Client: A methionine on a target helix, ringed by aromatic and basic binder side chains, marks this site on the DEP domain of Caenorhabditis elegans LET-99.

The target sequence is: FRSNLSLKTNRRGLATAENSFSGKEAVDFLMIEMPRIIPNNVPERDKMQKFLEFMMDMNVISEAFPKKVKQRRPFSESRIYLFMK

The starting nanobody is: QWQLVESGGGLVQAGGSLRLSCTASGFTISNHMVGWYRQTAGNEREWVAFIFDEVYTMYADSVKGRFTISRDNAKNTVYLQMNSLKPEDTAVYYCATRRRLGGDVGNVEKYWGQGTPVTVSS

Computed backbone of the complex, before any changes:
Amino acid sequence: FRSNLSLKTNRRGLATAENSFSGKEAVDFLMIEMPRIIPNNVPERDKMQKFLEFMMDMNVISEAFPKKVKQRRPFSESRIYLFMK
Amino acid sequence: QWQLVESGGGLVQAGGSLRLSCTASGFTISNHMVGWYRQTAGNEREWVAFIFDEVYTMYADSVKGRFTISRDNAKNTVYLQMNSLKPEDTAVYYCATRRRLGGDVGNVEKYWGQGTPVTVSS
């Protein structure tokens, strides 16, 4: 997943984030590349979004440009993310 | 009460194989996303593999091609098959899941097993 996803420097206003990706890029990648065992099963976009939210919940990825409030926001395809350590 | 129990760890020589098990109680494991993590002394837990929706698996780059995550729903158990083991795979291995309470993103409970130690000797 990490090695196959195109990482780049993203900007939001004056802030920058190196080695980051958009939520849309991650979901688009999963829709195409996620392994399937059951024949004719098509991955659903909402399930891929829920998987990425699970990765956030488990500290695998985080928002690159979080708001100042401490509360974590839901996953969104329009936001930029980083892989955690 | 939701509980996870890991087993199957031990001592193995480099190049060897082990299969770890993560058995759930209090919930049906196939309804939830489950991950394997590992931790060396003095470091944070590092993600290894995820499984969800029975058919979808994902692996950390360091283990891809060597480790396989799978599930046996009849036994309410998730497995991690570890092949071609290296000394750097030495760690305590944990399985984990999370439970969302309500609709608030910040309302998440994480559940971890007790860990099963794996030692890979050169």

How do they meet?

Consultant: That residue is target Met58, held by binder Tyr37, Arg98, Lys110 and Trp112, numbering sequentially along each chain rather than by an antibody scheme. CDR1 and CDR2 cover a hydrophobic patch around target Met34, Phe51 and Phe54, while CDR3 reaches target Glu53 and Asp57. The structures and every shift in binding are computed, with none measured experimentally.

Client: What does p.Tyr56Trp do in the binder's CDR2?

Consultant: Predicted binding is essentially unchanged, so the starting design remains the parent, the one that edits are made on. The tyrosine rests against target Met34, Pro43 and Met48. The tryptophan cannot be placed reliably, leaving it unclear whether the larger ring takes over those contacts.

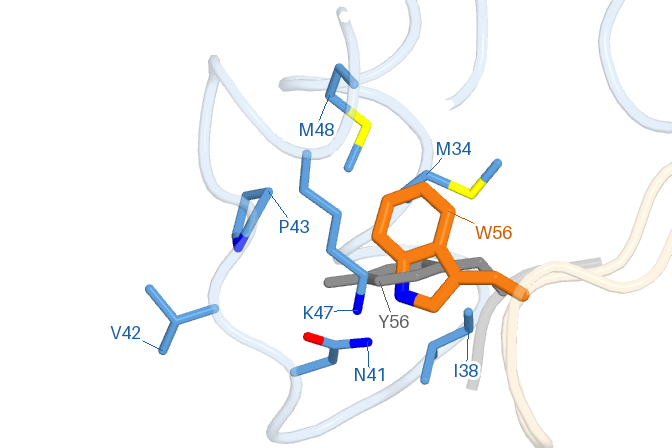
Binder p.Tyr56Trp near target Met34, Pro43 and Met48, with the old side chain gray, the new one orange and target residues blue. Only one of the repeated predictions is pictured each time, with dashes for its possible hydrogen bonds; some don't hold up in repeat predictions, and the text doesn't count them.

Client: And p.Arg100Ile, in CDR3?

Consultant: The predicted effect is neutral, and the parent stays. The arginine forms salt bridges with target Glu53 and Asp57, whereas isoleucine finds no lasting partner. Some binder contacts around target Met58 also disappear. Those bridges appear dispensable, perhaps because water competes well for the charges.

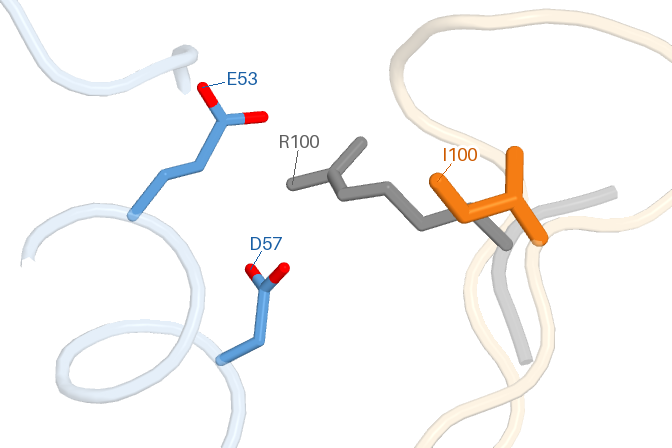
Binder p.Arg100Ile with target Glu53 and Asp57.

Client: What about p.Met58Ile, at the binder's own methionine in CDR2?

Consultant: Predicted binding is slightly improved, and this design becomes the parent. Isoleucine keeps the packing against target Phe1 and Phe51 but gives up target Met34. A less flexible hydrophobic side chain may cost less to immobilize beside those rings.

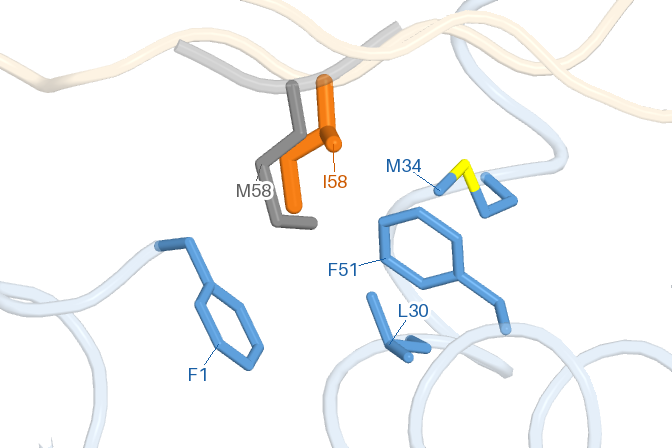
Binder p.Met58Ile among target Phe1, Leu30, Met34 and Phe51.

Client: How does p.Thr97Ser fare, near the start of CDR3?

Consultant: It is predicted to weaken binding, so threonine stays. The threonine only grazes target Met58, and the serine's placement is uncertain, so contacts do not explain the loss. The missing methyl group might help support the base of the loop.

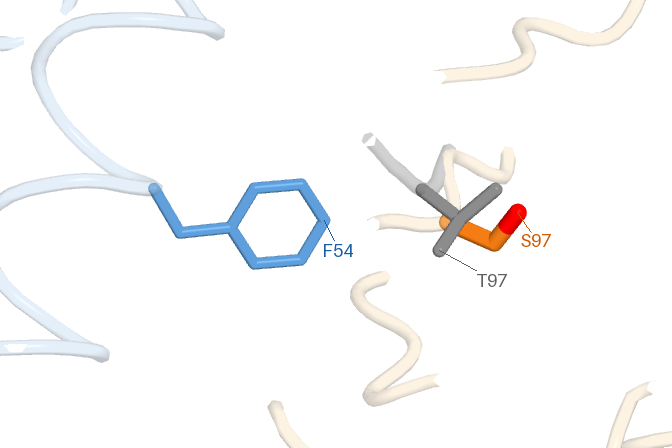
Binder p.Thr97Ser near target Phe54, with the old binder laid onto the new pose.

Client: And next door, p.Ala96Glu?

Consultant: The predicted effect is negative, and the edit is dropped. Either side chain merely brushes target Met58, but the surroundings shift. Binder Tyr37 stops packing against that methionine, and binder Met33 moves from target Lys50 and Phe51 to Met55 and Met58. A larger, charged residue may disturb this hydrophobic region more than a new salt bridge, from binder Glu44 to target Lys85, can repay.

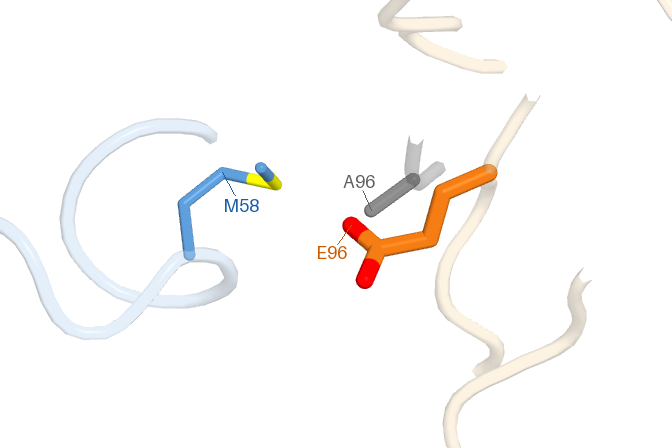
Binder p.Ala96Glu beside target Met58.

Client: Further along CDR3, what comes of p.Asp104Phe?

Consultant: Predicted binding is improved, making this the new parent. The aspartate has no persistent target contact, while the phenylalanine lies against target Gln71. Binder Val105 also gains target Glu53 and Met56, and the backbone of binder Gly106 hydrogen-bonds to target Asp57, although binder Arg98 loses its packing there. The ring may help settle the loop, and removing a negative charge near an acidic surface could contribute.

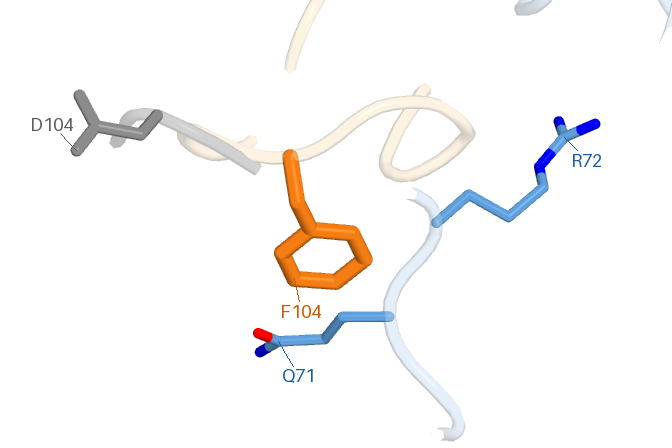
Binder p.Asp104Phe near target Gln71 and Arg72, with the old binder laid onto the new pose.

Client: What happens with p.Lys110Ser in the same loop?

Consultant: Predicted binding is reduced, and the parent keeps its lysine. That side chain lies along target Met58, and serine is probably too short to supply the same hydrocarbon surface. This is tentative, because the serine has no dependable modelled position.

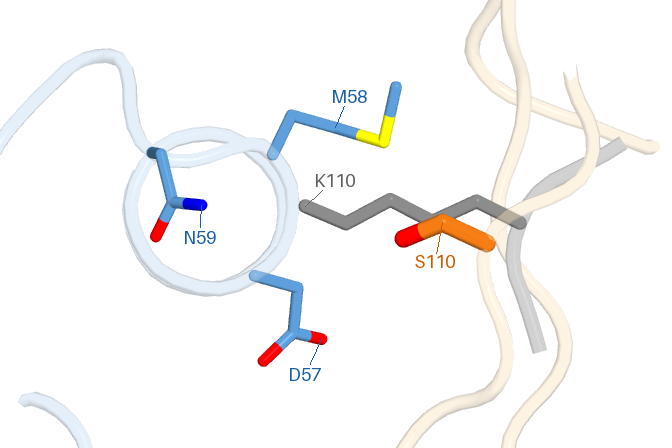
Binder p.Lys110Ser with target Asp57, Met58 and Asn59.

Client: How about p.Ile58Leu in CDR2 together with p.Val105Pro in CDR3?

Consultant: The pair is predicted to strengthen binding slightly, and both edits carry forward. Leucine retains target Phe1 and Phe51 and adds Leu30 and Met55. Proline keeps the valine's contacts with target Arg72, Arg73 and Pro74 but loses Glu53 and Met56. Binder Tyr37 gains a hydrogen bond to the backbone of target Met58, while binder Arg100 loses its salt bridges. Fuller hydrophobic packing or a stiffer loop could be responsible, but this design cannot separate them.

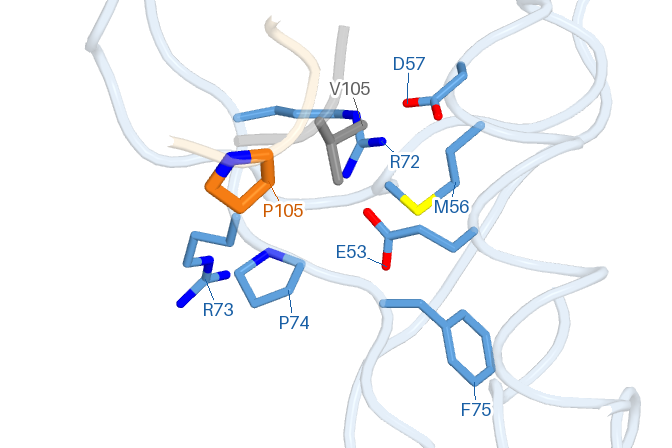
Binder p.Val105Pro with target Glu53, Met56, Arg72, Arg73 and Pro74.

Client: In CDR1, what does p.Val34Tyr do?

Consultant: It leaves predicted binding about level and is not kept. Like valine, tyrosine only skims target Phe54. Elsewhere, gains such as binder Phe50 meeting target Met58 come with losses such as binder Met33 leaving target Phe51, and these may cancel.

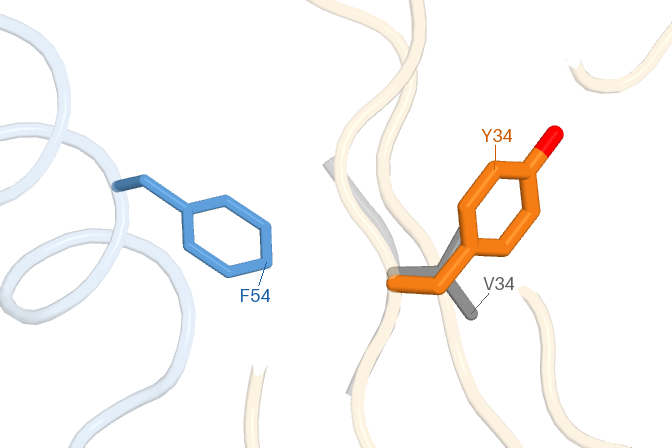
Binder p.Val34Tyr beside target Phe54.

Client: And p.Val55Gly in CDR2?

Consultant: The predicted effect is positive, and this design takes over as parent. Valine sits against target Ile38 and Asn41, whereas glycine hardly reaches target Ile37 and Ile38. The salt bridge to target Lys47 passes from binder Asp53 to binder Glu54, and binder Tyr56 leaves target Pro43 and Met48. Glycine allows backbone angles that valine resists, so the loop may adopt a more comfortable shape despite the lost packing.

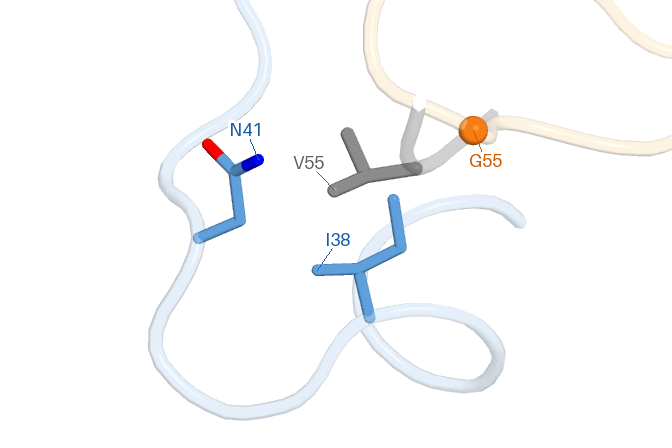
Binder p.Val55Gly with target Ile38 and Asn41.

Client: What about nearby p.Thr57Met?

Consultant: Predicted binding is greatly reduced, so the parent stands. Both residues make only glancing contact with target Met34 and Ile37, and binder Glu46 even gains a salt bridge to target Lys85. The contacts do not account for so large a drop. Threonine's small, branched, polar side chain may be needed to hold CDR2 in shape.

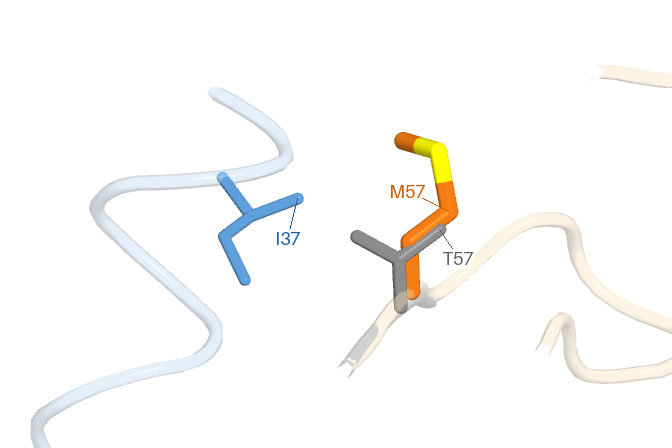
Binder p.Thr57Met beside target Ile37.

Client: How does the design with p.Tyr56Asp compare?

Consultant: There is no clear change in predicted binding, and tyrosine stays. In this parent it lies against target Met34, Ile38 and Phe51 and hydrogen-bonds to target Asn41. Aspartate trades those for a salt bridge with target Lys47. Elsewhere, binder Lys64 gains a hydrogen bond to the backbone of target Glu33, but binder Asp61 comes near that residue's like charge. The polar gains may roughly offset the losses.

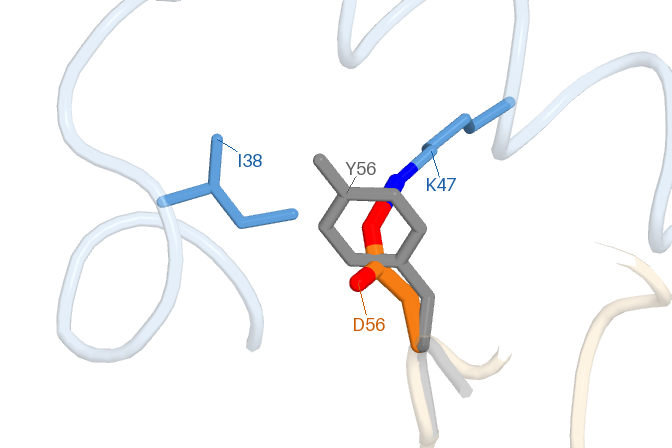
Binder p.Tyr56Asp near target Ile38 and Lys47, with the old binder laid onto the new pose.

Client: Back in CDR3, what follows from p.Arg98Leu?

Consultant: Predicted binding is much the same, so arginine is retained. Leucine preserves the packing against target Phe54 and Met58 and touches target Asp57 without the salt bridge. That suggests nonpolar contact can serve here without a positive charge.

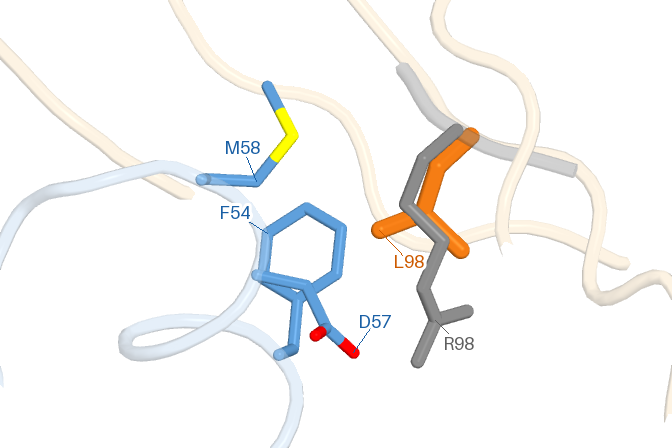
Binder p.Arg98Leu with target Phe54, Asp57 and Met58.

Client: What if p.Leu58Ile returns isoleucine to CDR2?

Consultant: The predicted effect is negligible, and leucine remains. It contacts target Phe1, Leu30, Met34 and Met55 in the parent, while isoleucine meets target Met34 and Phe51, and binder Trp47 picks up target Leu30. The patch seems to accept either shape. This hints that proline contributed to the earlier paired gain, though the parent has changed since.

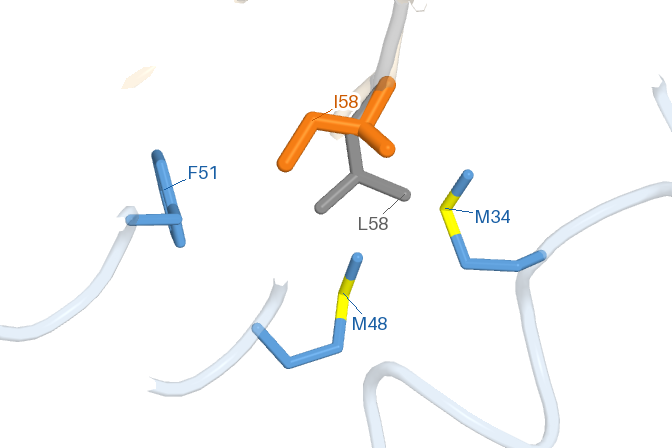
Binder p.Leu58Ile near target Met34, Met48 and Phe51, with the old binder laid onto the new pose.

Client: And p.Val34Phe in CDR1?

Consultant: It has a slightly positive predicted effect and joins the parent. Old and new side chains both sit at the margin of target Phe54, so the contacts offer no explanation. The ring might improve packing within the binder, with tyrosine's hydroxyl offsetting that small benefit in the earlier design.

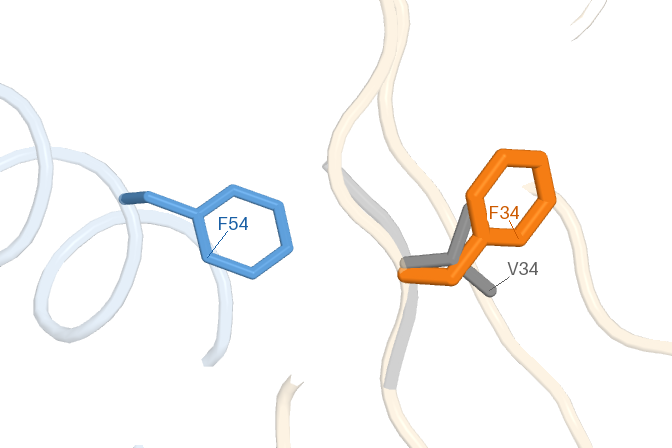
Binder p.Val34Phe beside target Phe54.

Client: What does p.Pro105Glu do in CDR3?

Consultant: This edit is predicted to weaken binding and is set aside. Proline nestles against target Arg72, Arg73 and Pro74, but glutamate only grazes Arg72, forming no salt bridge despite its opposite charge. Binder Phe104 also leaves target Gln71. Binder Arg100 regains its bridge to target Glu53, apparently too little to replace the lost packing.

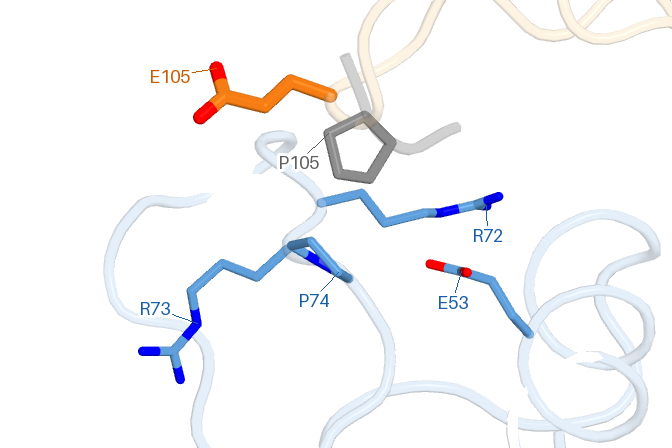
Binder p.Pro105Glu with target Glu53, Arg72, Arg73 and Pro74.

Client: Which design comes out best overall?

Consultant: The one carrying p.Val34Phe, p.Val55Gly, p.Met58Leu, p.Asp104Phe and p.Val105Pro. Its predicted binding is greatly improved over the start, with moderate confidence in the modelled interface.

Its sequence is: QWQLVESGGGLVQAGGSLRLSCTASGFTISNHMFGWYRQTAGNEREWVAFIFDEGYTLYADSVKGRFTISRDNAKNTVYLQMNSLKPEDTAVYYCATRRRLGGFPGNVEKYWGQGTPVTVSS

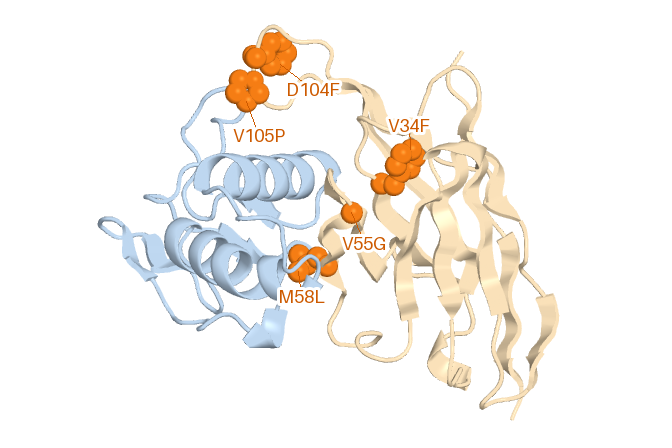
The whole final complex, with the target pale blue, the binder pale orange and side chains that differ from the start as orange spheres.

Client: So what does this target want from a binder?

Consultant: The predictions favor hydrophobic cover for its helices. Binder Met33, Phe50 and Phe52 gather around target Phe51, Phe54 and Met55, with leucine or isoleucine at binder position 58 alongside. Binder Tyr37 and Arg98 hold target Met58, and the long Lys110 is preferred to serine nearby. At the polar edge, binder Tyr59 and Asp61 hydrogen-bond to the target's first residues.

In the binder's loops, they favor glycine at 55, phenylalanine at 104 and proline at 105, the latter pair lying along target Gln71 to Pro74, plus a slight preference for phenylalanine at 34. Binder positions 56, 98 and 100 tolerate quite different chemistry, so their salt bridges look optional. What they advise against is glutamate at binder 96 or 105, serine in place of Thr97 or Lys110, and above all methionine in place of Thr57, even though that threonine scarcely meets the target.